Designing a minibinder against an HPt domain-containing protein

The target is an HPt domain-containing protein from Hansschlegelia plantiphila.

Target sequence: MMSDTSDHGAARARLSDSIAGIRARFVEGFAERAHELSALAREAGQPDGASARQTLRLKLHNLVGSAPTIGLPALGLRITQIEAALASAPPGSLDARLANRLAGEIEALAQDRNVLRQSNQ

Starting binder sequence: MTREEIIEEFTKTLKQLRDIGDFFGLEKYSDDELEELAEKVYKEFKDDLDDDQSPDEIIIYVLRFLKEKKQ

In silico complex, binder last:
């Protein structure tokens, strides 16, 4: 029988504290990141916006992976929905109406306390 | 940051996680094996990396890799 339960619990607690710090700094900086992503979404809606659309897609995909890792799964789910809308659009630059809608949805995430709060997951 | 600098940061993070304990299965890895693992982390995420990476982002990429490896 291994008697290392306290060591395993202590190691898990140290990791949890580190993740909490990373999460807090991420949340603190998220409004700026959302502003940048929103600007990319609007740029993707311009006639020559295919490159900005691809950049936006990669950054959203990265956030889908990162958000649940640091304890923000609700944010991850919302970003997954935005990524899906982006992926469903016809190839090339985005329709301007869709681009503006996605930009607004991204900005709204920075103001949504429910997605920026640690969930019970 | 250069490729070598990022891999060095991944290696340092993996060494720190190894020191925490056998929680991630890293306890058995030598320093050289952790560097090889860091190179795999880099290969997995190189398209996602920016020109500079914060210490928090380095930790997140390593944790994402280890979580995916353990599926």
């Amino acid at each position: 029988m291994m008697s290392d339960t306290s060591d395993h619990g202590a190691a898990r607690a140290r990791l949890s504290d580190s993740i909490a710090g990373i999460r807090a700094r991420f949340v603190e900086g998220f409004a700026e990141r959302a502003h940048e992503l929103s600007a990319l979404a609007r740029e993707a809606g311009q006639p020559d916006g295919a490159s900005a659309r691809q950049t936006l897609r990669l950054k959203l995909h990265n956030l889908v992976g990162s958000a649940p890792t640091i304890g923000l799964p609700a944010l991850g789910l919302r970003i997954t929905q935005i990524e899906a809308a982006l992926a469903s659009a016809p190839p090339g630059s985005l329709d301007a109406r869709l681009a503006n809608r996605l930009a607004g949805e991204i900005e709204a995430l920075a103001q949504d306390r429910n997605v920026l709060r640690q969930s019970n997951q | 940051m250069t490729r070598e600098e990022i891999i060095e940061e991944f290696t340092k993070t993996l060494k720190q996680l190894r020191d925490i304990g056998d929680f991630f299965g890293l306890e058995k890895y030598s320093d050289d094996e952790l560097e090889e693992l860091a190179e795999k982390v880099y290969k997995e995420f190189k398209d996602d990396l920016d020109d500079d990476q914060s210490p928090d982002e380095i930790i997140i990429y390593v944790l994402r890799f280890l979580k995916e490896k353990k599926q």

All structures here are computed, and the changes in binding estimated from them have not been checked by experiment.

1. The first mutant carries D56E and R64E, both in the binder's third helix, and predicted affinity falls sharply against the starting design, which serves as the template. In the template, Asp56 lies against target Ile22 and forms a salt bridge with target Arg25. Binder Arg64 hydrogen-bonds to target Asn62 and Ser66 and rests against Gly65 and Thr69. The mutant cannot be placed reliably on the target, so its contacts are unknown. One edit lengthens an acid and the other reverses a charge. Either could upset the fit, and their effects cannot be separated.

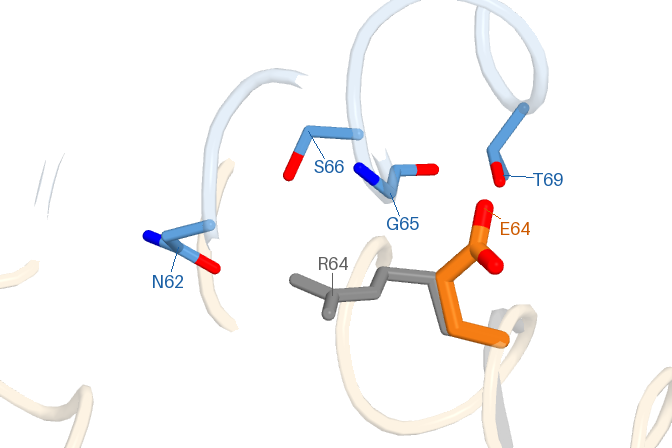
R64E laid onto the template's pose, with the old side chain in gray, the new one in orange, and target Asn62, Gly65, Ser66 and Thr69 in blue. In every panel, a dashed line is a polar contact in that particular model; the description keeps to bonds found in a majority of the models.

2. Y61P, also in the third helix, is strongly disfavored by the calculation. Binder Tyr61 hydrogen-bonds to target Asn62, whereas the proline mutant has no dependable binding geometry. Proline lacks the backbone amide hydrogen that a helix uses to hold its shape. Distortion of the helix bearing most of the interface is therefore a likelier cause than loss of the tyrosine's bond.

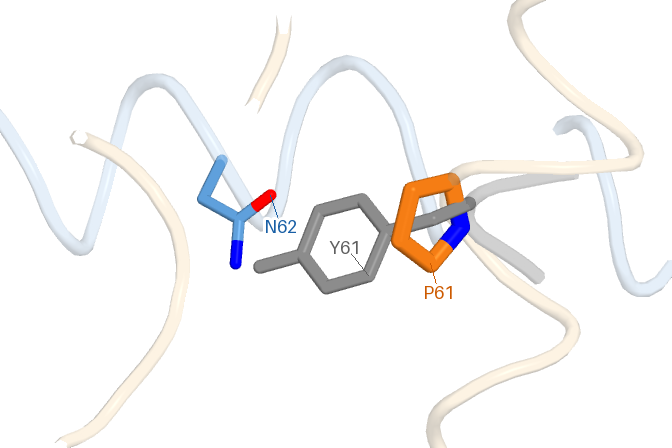
Y61P laid onto the template's pose, beside target Asn62.

3. With L63A and R64L in the third helix, the mutant underperforms badly in silico. Binder Leu63 normally sits against target Ile19 and Thr69, next to the surface covered by binder Arg64. No trustworthy complex emerges after the edits. Alanine removes most of a nonpolar side chain, while leucine lacks arginine's reach and charge, so either edit or both may be responsible.

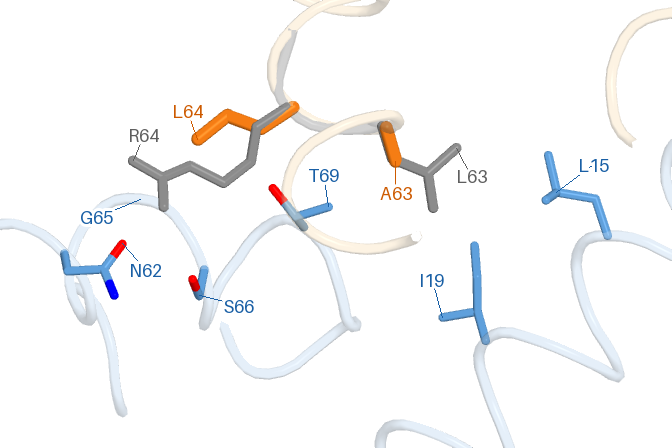
L63A and R64L on the template's pose, with target Leu15, Ile19, Asn62, Gly65, Ser66 and Thr69.

4. D56W puts a large aromatic ring on the third helix, and the mutant is far inferior by the score. Its position on the target is unresolved. Tryptophan cannot replace the salt bridge from binder Asp56 to target Arg25, and it may crowd target Ile22. This suggests that a small acid suits the site.

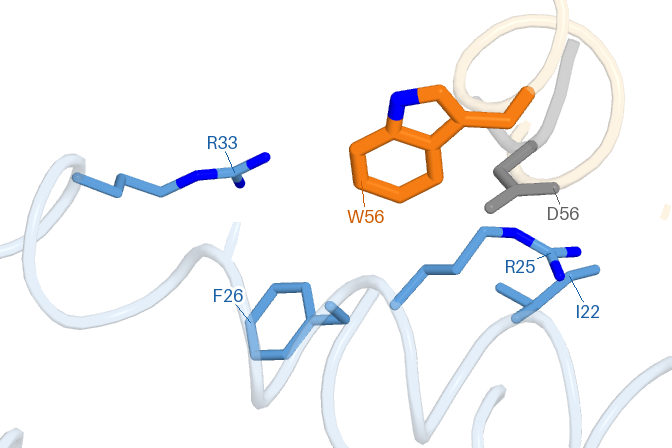
D56W on the template's pose, with target Ile22, Arg25, Phe26 and Arg33.

5. E57K reverses a charge on the third helix, and predicted affinity falls steeply. Binder Glu57 only grazes target Arg33 in the template, and the mutant gives no reliable contacts to compare. Charges act over a distance, however, so lysine plausibly turns attraction to that arginine into repulsion. A residue can matter even when its direct contact is slight.

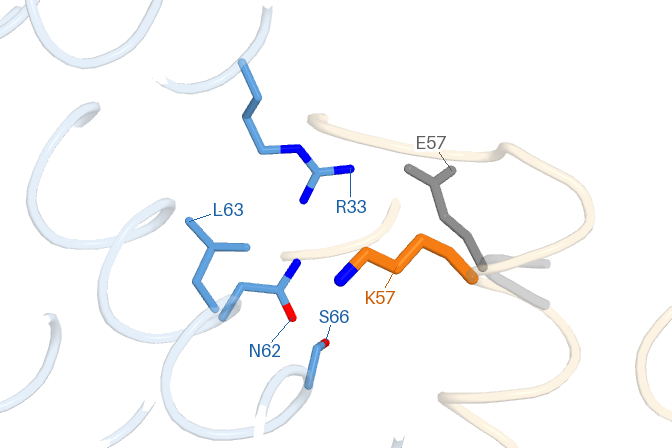
E57K on the template's pose, with target Arg33, Asn62, Leu63 and Ser66.

6. The calculation heavily disfavors the next mutant, L63K in the third helix. Binder Leu63 covers target Ile19 and Thr69, but with lysine there the binder finds no well-defined placement. The likely difficulty is that a charged group must shed water to enter this largely nonpolar patch, with no evident partner to compensate. The starting design remains the template.

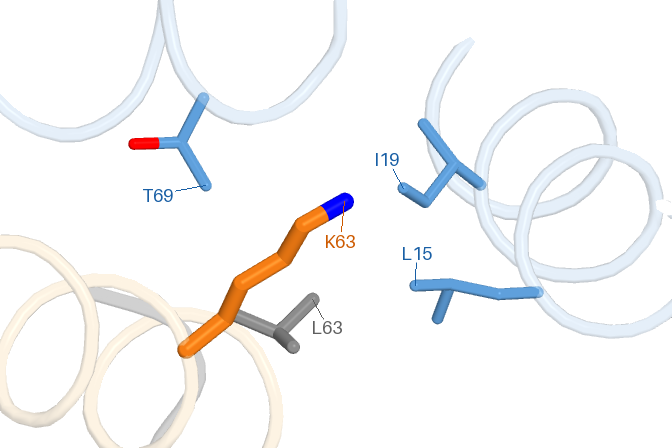
L63K on the template's pose, with target Leu15, Ile19 and Thr69.

7. D50E, in the loop before the third helix, is combined with K67F, within that helix, and predicted affinity rises. Binder Asp50 has no persistent target contact, but the longer Glu50 lies against target Leu58, forms a salt bridge with Lys59 and hydrogen-bonds to Asn62. Binder Lys67 merely brushes target Thr69, whereas Phe67 settles against both Ile19 and Thr69. Elsewhere, backbone hydrogen bonds appear from binder Ile20 to target Arg14 and from binder Asp48 to target Asn62. Binder Ile60 gains contact with target Thr69, while binder Arg64 gives up hydrogen bonds to target Asn62 and Ser66. The new charge pair and the added nonpolar cover could both help, though neither edit is tested alone. This mutant becomes the template.

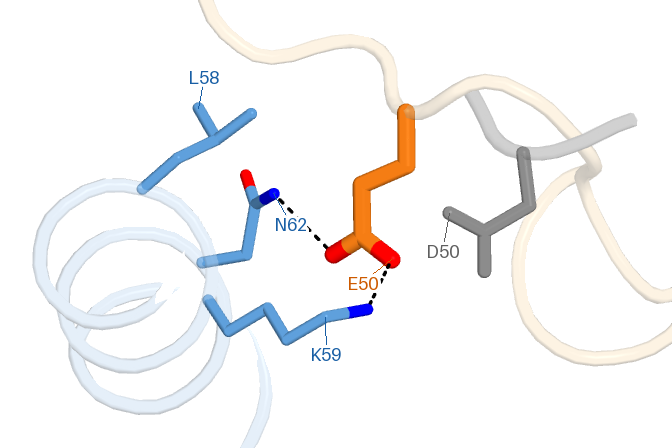
D50E with target Leu58, Lys59 and Asn62.

8. D47E in the second helix and L49M in the following loop leave predicted affinity about level. Both positions only skim target Leu58, before and after the edits, which may explain their tolerance of conservative changes. Binder Glu50 gains closer contact with target Lys59 and loses its hydrogen bond to target Asn62, so that bond seems dispensable here. The edits are not carried forward.

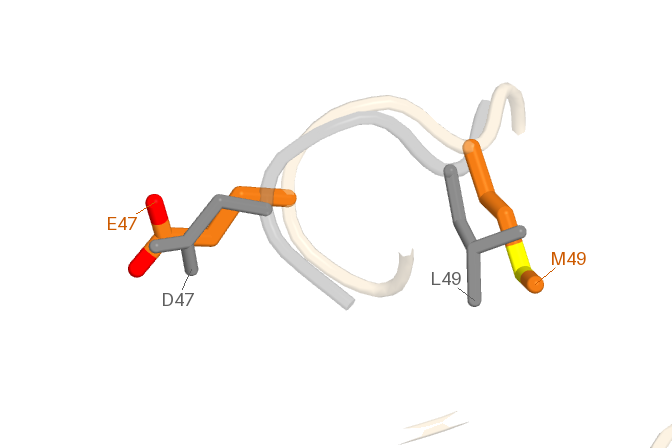
D47E and L49M, with no target residue near enough to be drawn.

9. R64Y, in the third helix, underperforms by a wide margin in silico. In the current template, Arg64 lies across target Gly65 and Thr69, and the mutant yields no credible arrangement with the target. A flexible arginine can probably follow this helical surface in a way that a rigid ring cannot, and its charge may also count. This single edit shows that position 64 is sensitive in its own right, which mutants 1 and 3 leave open.

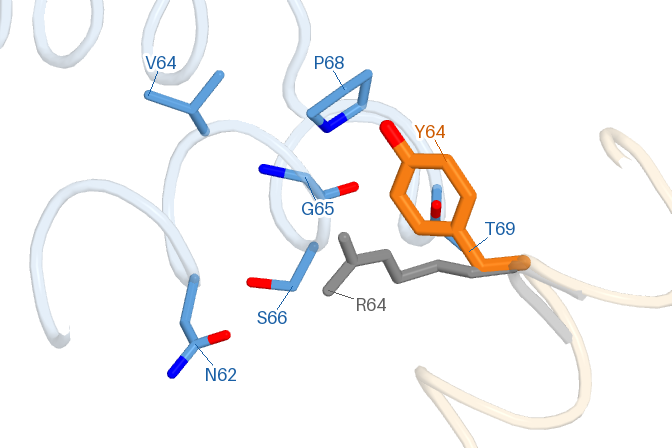
R64Y on the template's pose, with target Asn62, Val64, Gly65, Ser66, Pro68 and Thr69.

10. With D19L in the first helix, predicted affinity falls a long way. Binder Asp19 makes no lasting contact with the target, and the mutant's placement is uncertain, so the contacts do not explain the result. An effect on the binder's own fold or charge balance is possible.

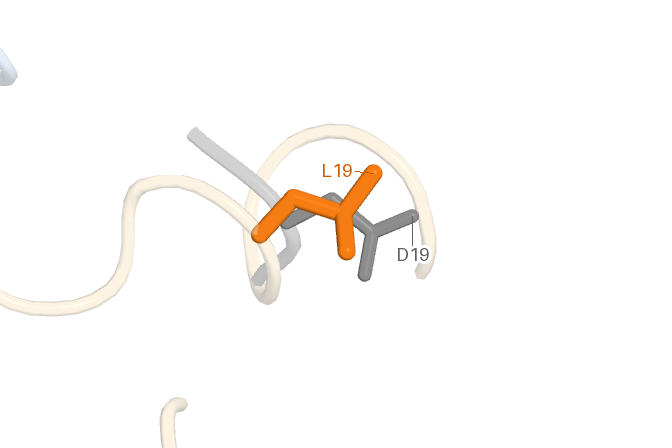
D19L on the template's pose, with no target residue near enough to be drawn.

11. D48E lengthens an acid in the second helix, and the mutant is inferior by the score. The backbone hydrogen bond from binder Asp48 to target Asn62 gives way to contacts between Glu48 and target Leu58 and His61. Binder Glu50 also loses its bond to target Asn62, and binder Ile60 parts from target Thr69. The longer side chain may nudge the binder out of register, so that local gains cost contacts elsewhere.

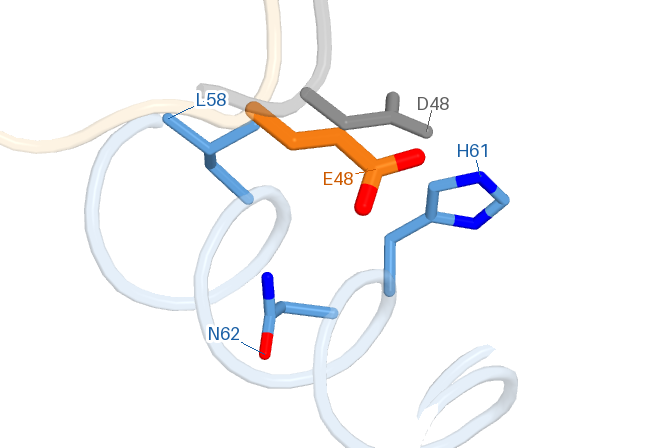
D48E with target Leu58, His61 and Asn62.

12. F23G, in the loop after the first helix, and I60W, in the third helix, are together strongly disfavored by the calculation. In the template, Phe23 leans on target Leu15, and Ile60 nests among target Ile22, Ser66, Thr69 and Ile70. The mutant has no settled position. Glycine removes a nonpolar contact and may loosen the loop, while tryptophan probably overfills its site, but the loss cannot be assigned to either alone.

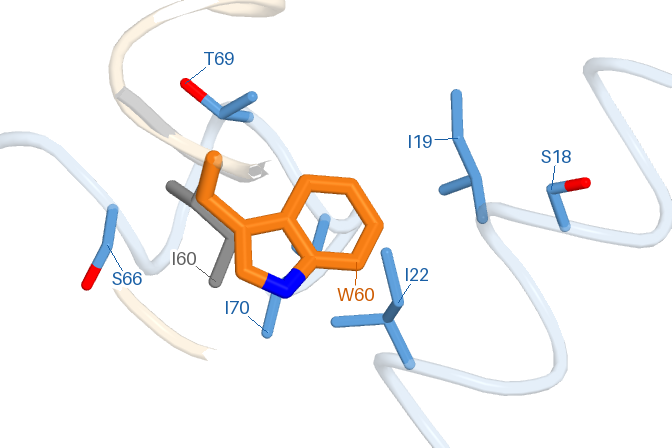
I60W on the template's pose, with target Ser18, Ile19, Ile22, Ser66, Thr69 and Ile70.

13. I60V shortens the same third-helix residue by one carbon, and predicted affinity falls sharply. Val60 still meets target Ile22, Ser66, Thr69 and Ile70. However, binder Ile59 loses contact with target Ile22 and binder Glu50 loses its bond to target Asn62, although binder Ile20 gains contact with target Leu15. Valine probably fills the site less snugly and shifts its neighbors. Keeping the same partners does not guarantee the same quality of fit.

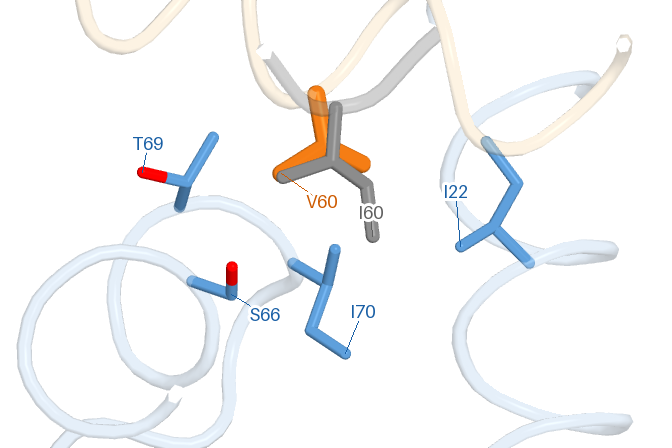
I60V with target Ile22, Ser66, Thr69 and Ile70.

14. Y61M, in the third helix, outperforms the template in silico. The hydrogen bond from Tyr61 to target Asn62 disappears, and Met61 has no consistent target contact, but binder Ile20 and Phe67 both gain contact with target Leu15. The benefit therefore looks indirect. Methionine is slimmer than tyrosine and, unlike proline, suits a helix, so it may let the binder seat better. This mutant becomes the template, retaining D50E and K67F.

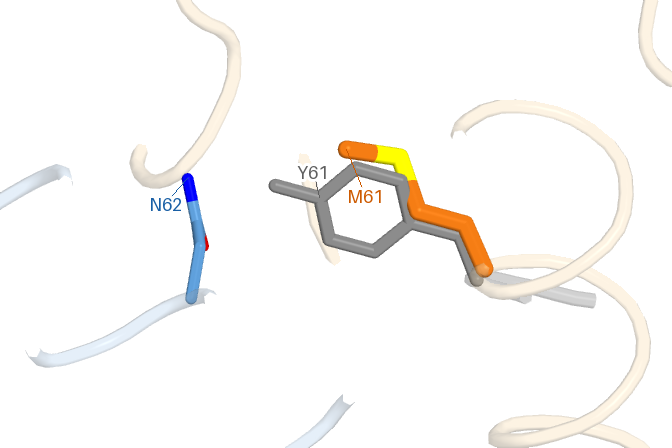
Y61M beside target Asn62.

15. The loop edits D22T and E50M give a mutant that is inferior by the score. Binder position 22 stays in marginal contact with target Asp7, His8 and Ala11. Met50 lies against target Leu58 and Lys59 but lacks glutamate's salt bridge to Lys59 and hydrogen bond to Asn62. Binder Asp52 takes up a salt bridge with target Lys59, and binder Ile20 loses contact with target Leu15. Losing the acid at position 50 is a plausible cause, although D22T may contribute.

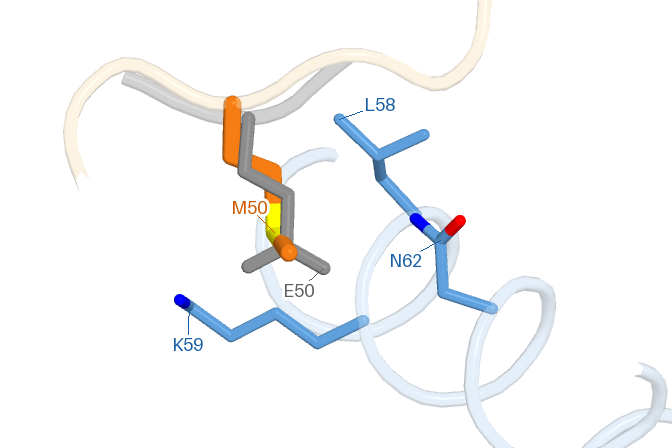
E50M with target Leu58, Lys59 and Asn62.

16. G21T, in the loop after the first helix, is roughly equal to the template by the score. Binder Gly21 lightly touches target Ala11 and Arg14, whereas Thr21 rests against Ala11 and hydrogen-bonds to its backbone. Binder Ile20 meanwhile loses contact with target Leu15, which may cancel the gain. The edit is not kept.

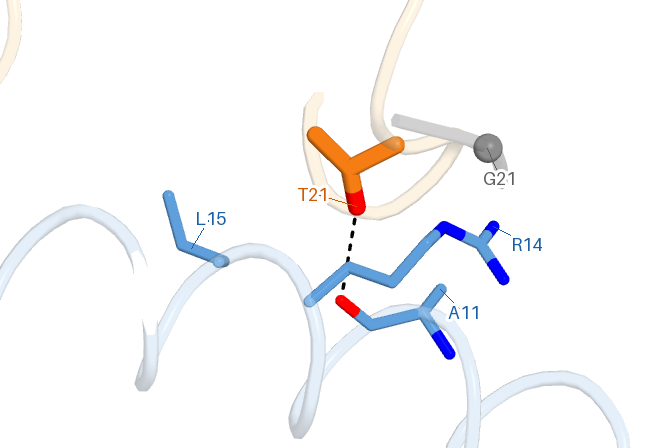
G21T with target Ala11, Arg14 and Leu15.

The best design overall is mutant 14, which carries D50E, Y61M and K67F. Its predicted affinity is far above that of the starting design, and its interface is modeled with confidence.

Final binder sequence: MTREEIIEEFTKTLKQLRDIGDFFGLEKYSDDELEELAEKVYKEFKDDLEDDQSPDEIIIMVLRFLFEKKQ

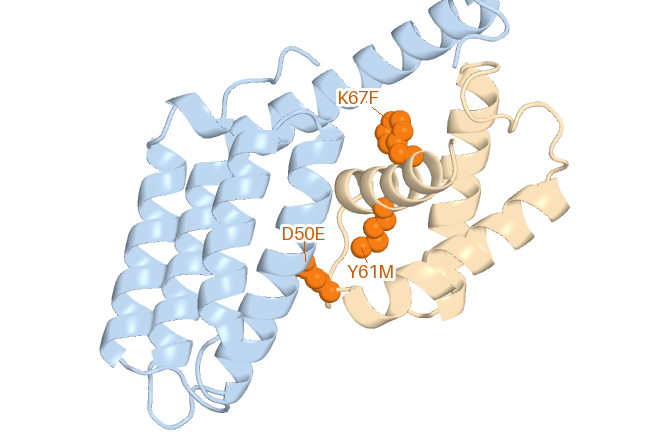
The whole final complex, with the target in pale blue, the binder in pale orange, and the side chains that differ from the start as orange spheres.

Against this target, the predictions favor a closely fitted nonpolar core on the binder's third helix. Isoleucine at position 60 fills the site formed by target Ile22, Ser66, Thr69 and Ile70. Around it, binder Ile59 meets target Ile22, binder Leu63 meets target Ile19, and the aromatic Phe67 spans target Leu15, Ile19 and Thr69. Binder Ile20, Phe23 and Phe24 add further nonpolar cover over target Leu15. Arginine is preferred at binder position 64, across target Gly65 and Thr69, and position 61 does best with a flexible, helix-compatible methionine.

Around this core, the predictions favor acids facing the target's basic residues: binder Asp56 pairs with target Arg25, binder Glu57 with target Arg33, and binder Glu50 with target Lys59. The shorter aspartate is preferred at binder position 48, where the backbone bonds to target Asn62, and binder Asp19 is worth keeping although its role is unexplained. The predictions disfavor proline within the third helix, lysine at positions 57 or 63, a bulky ring at 56 or 64, and even a small loss of volume at 60. New contacts at the rim bring no predicted benefit in the mutants that give up existing ones to make them at positions 21 and 48.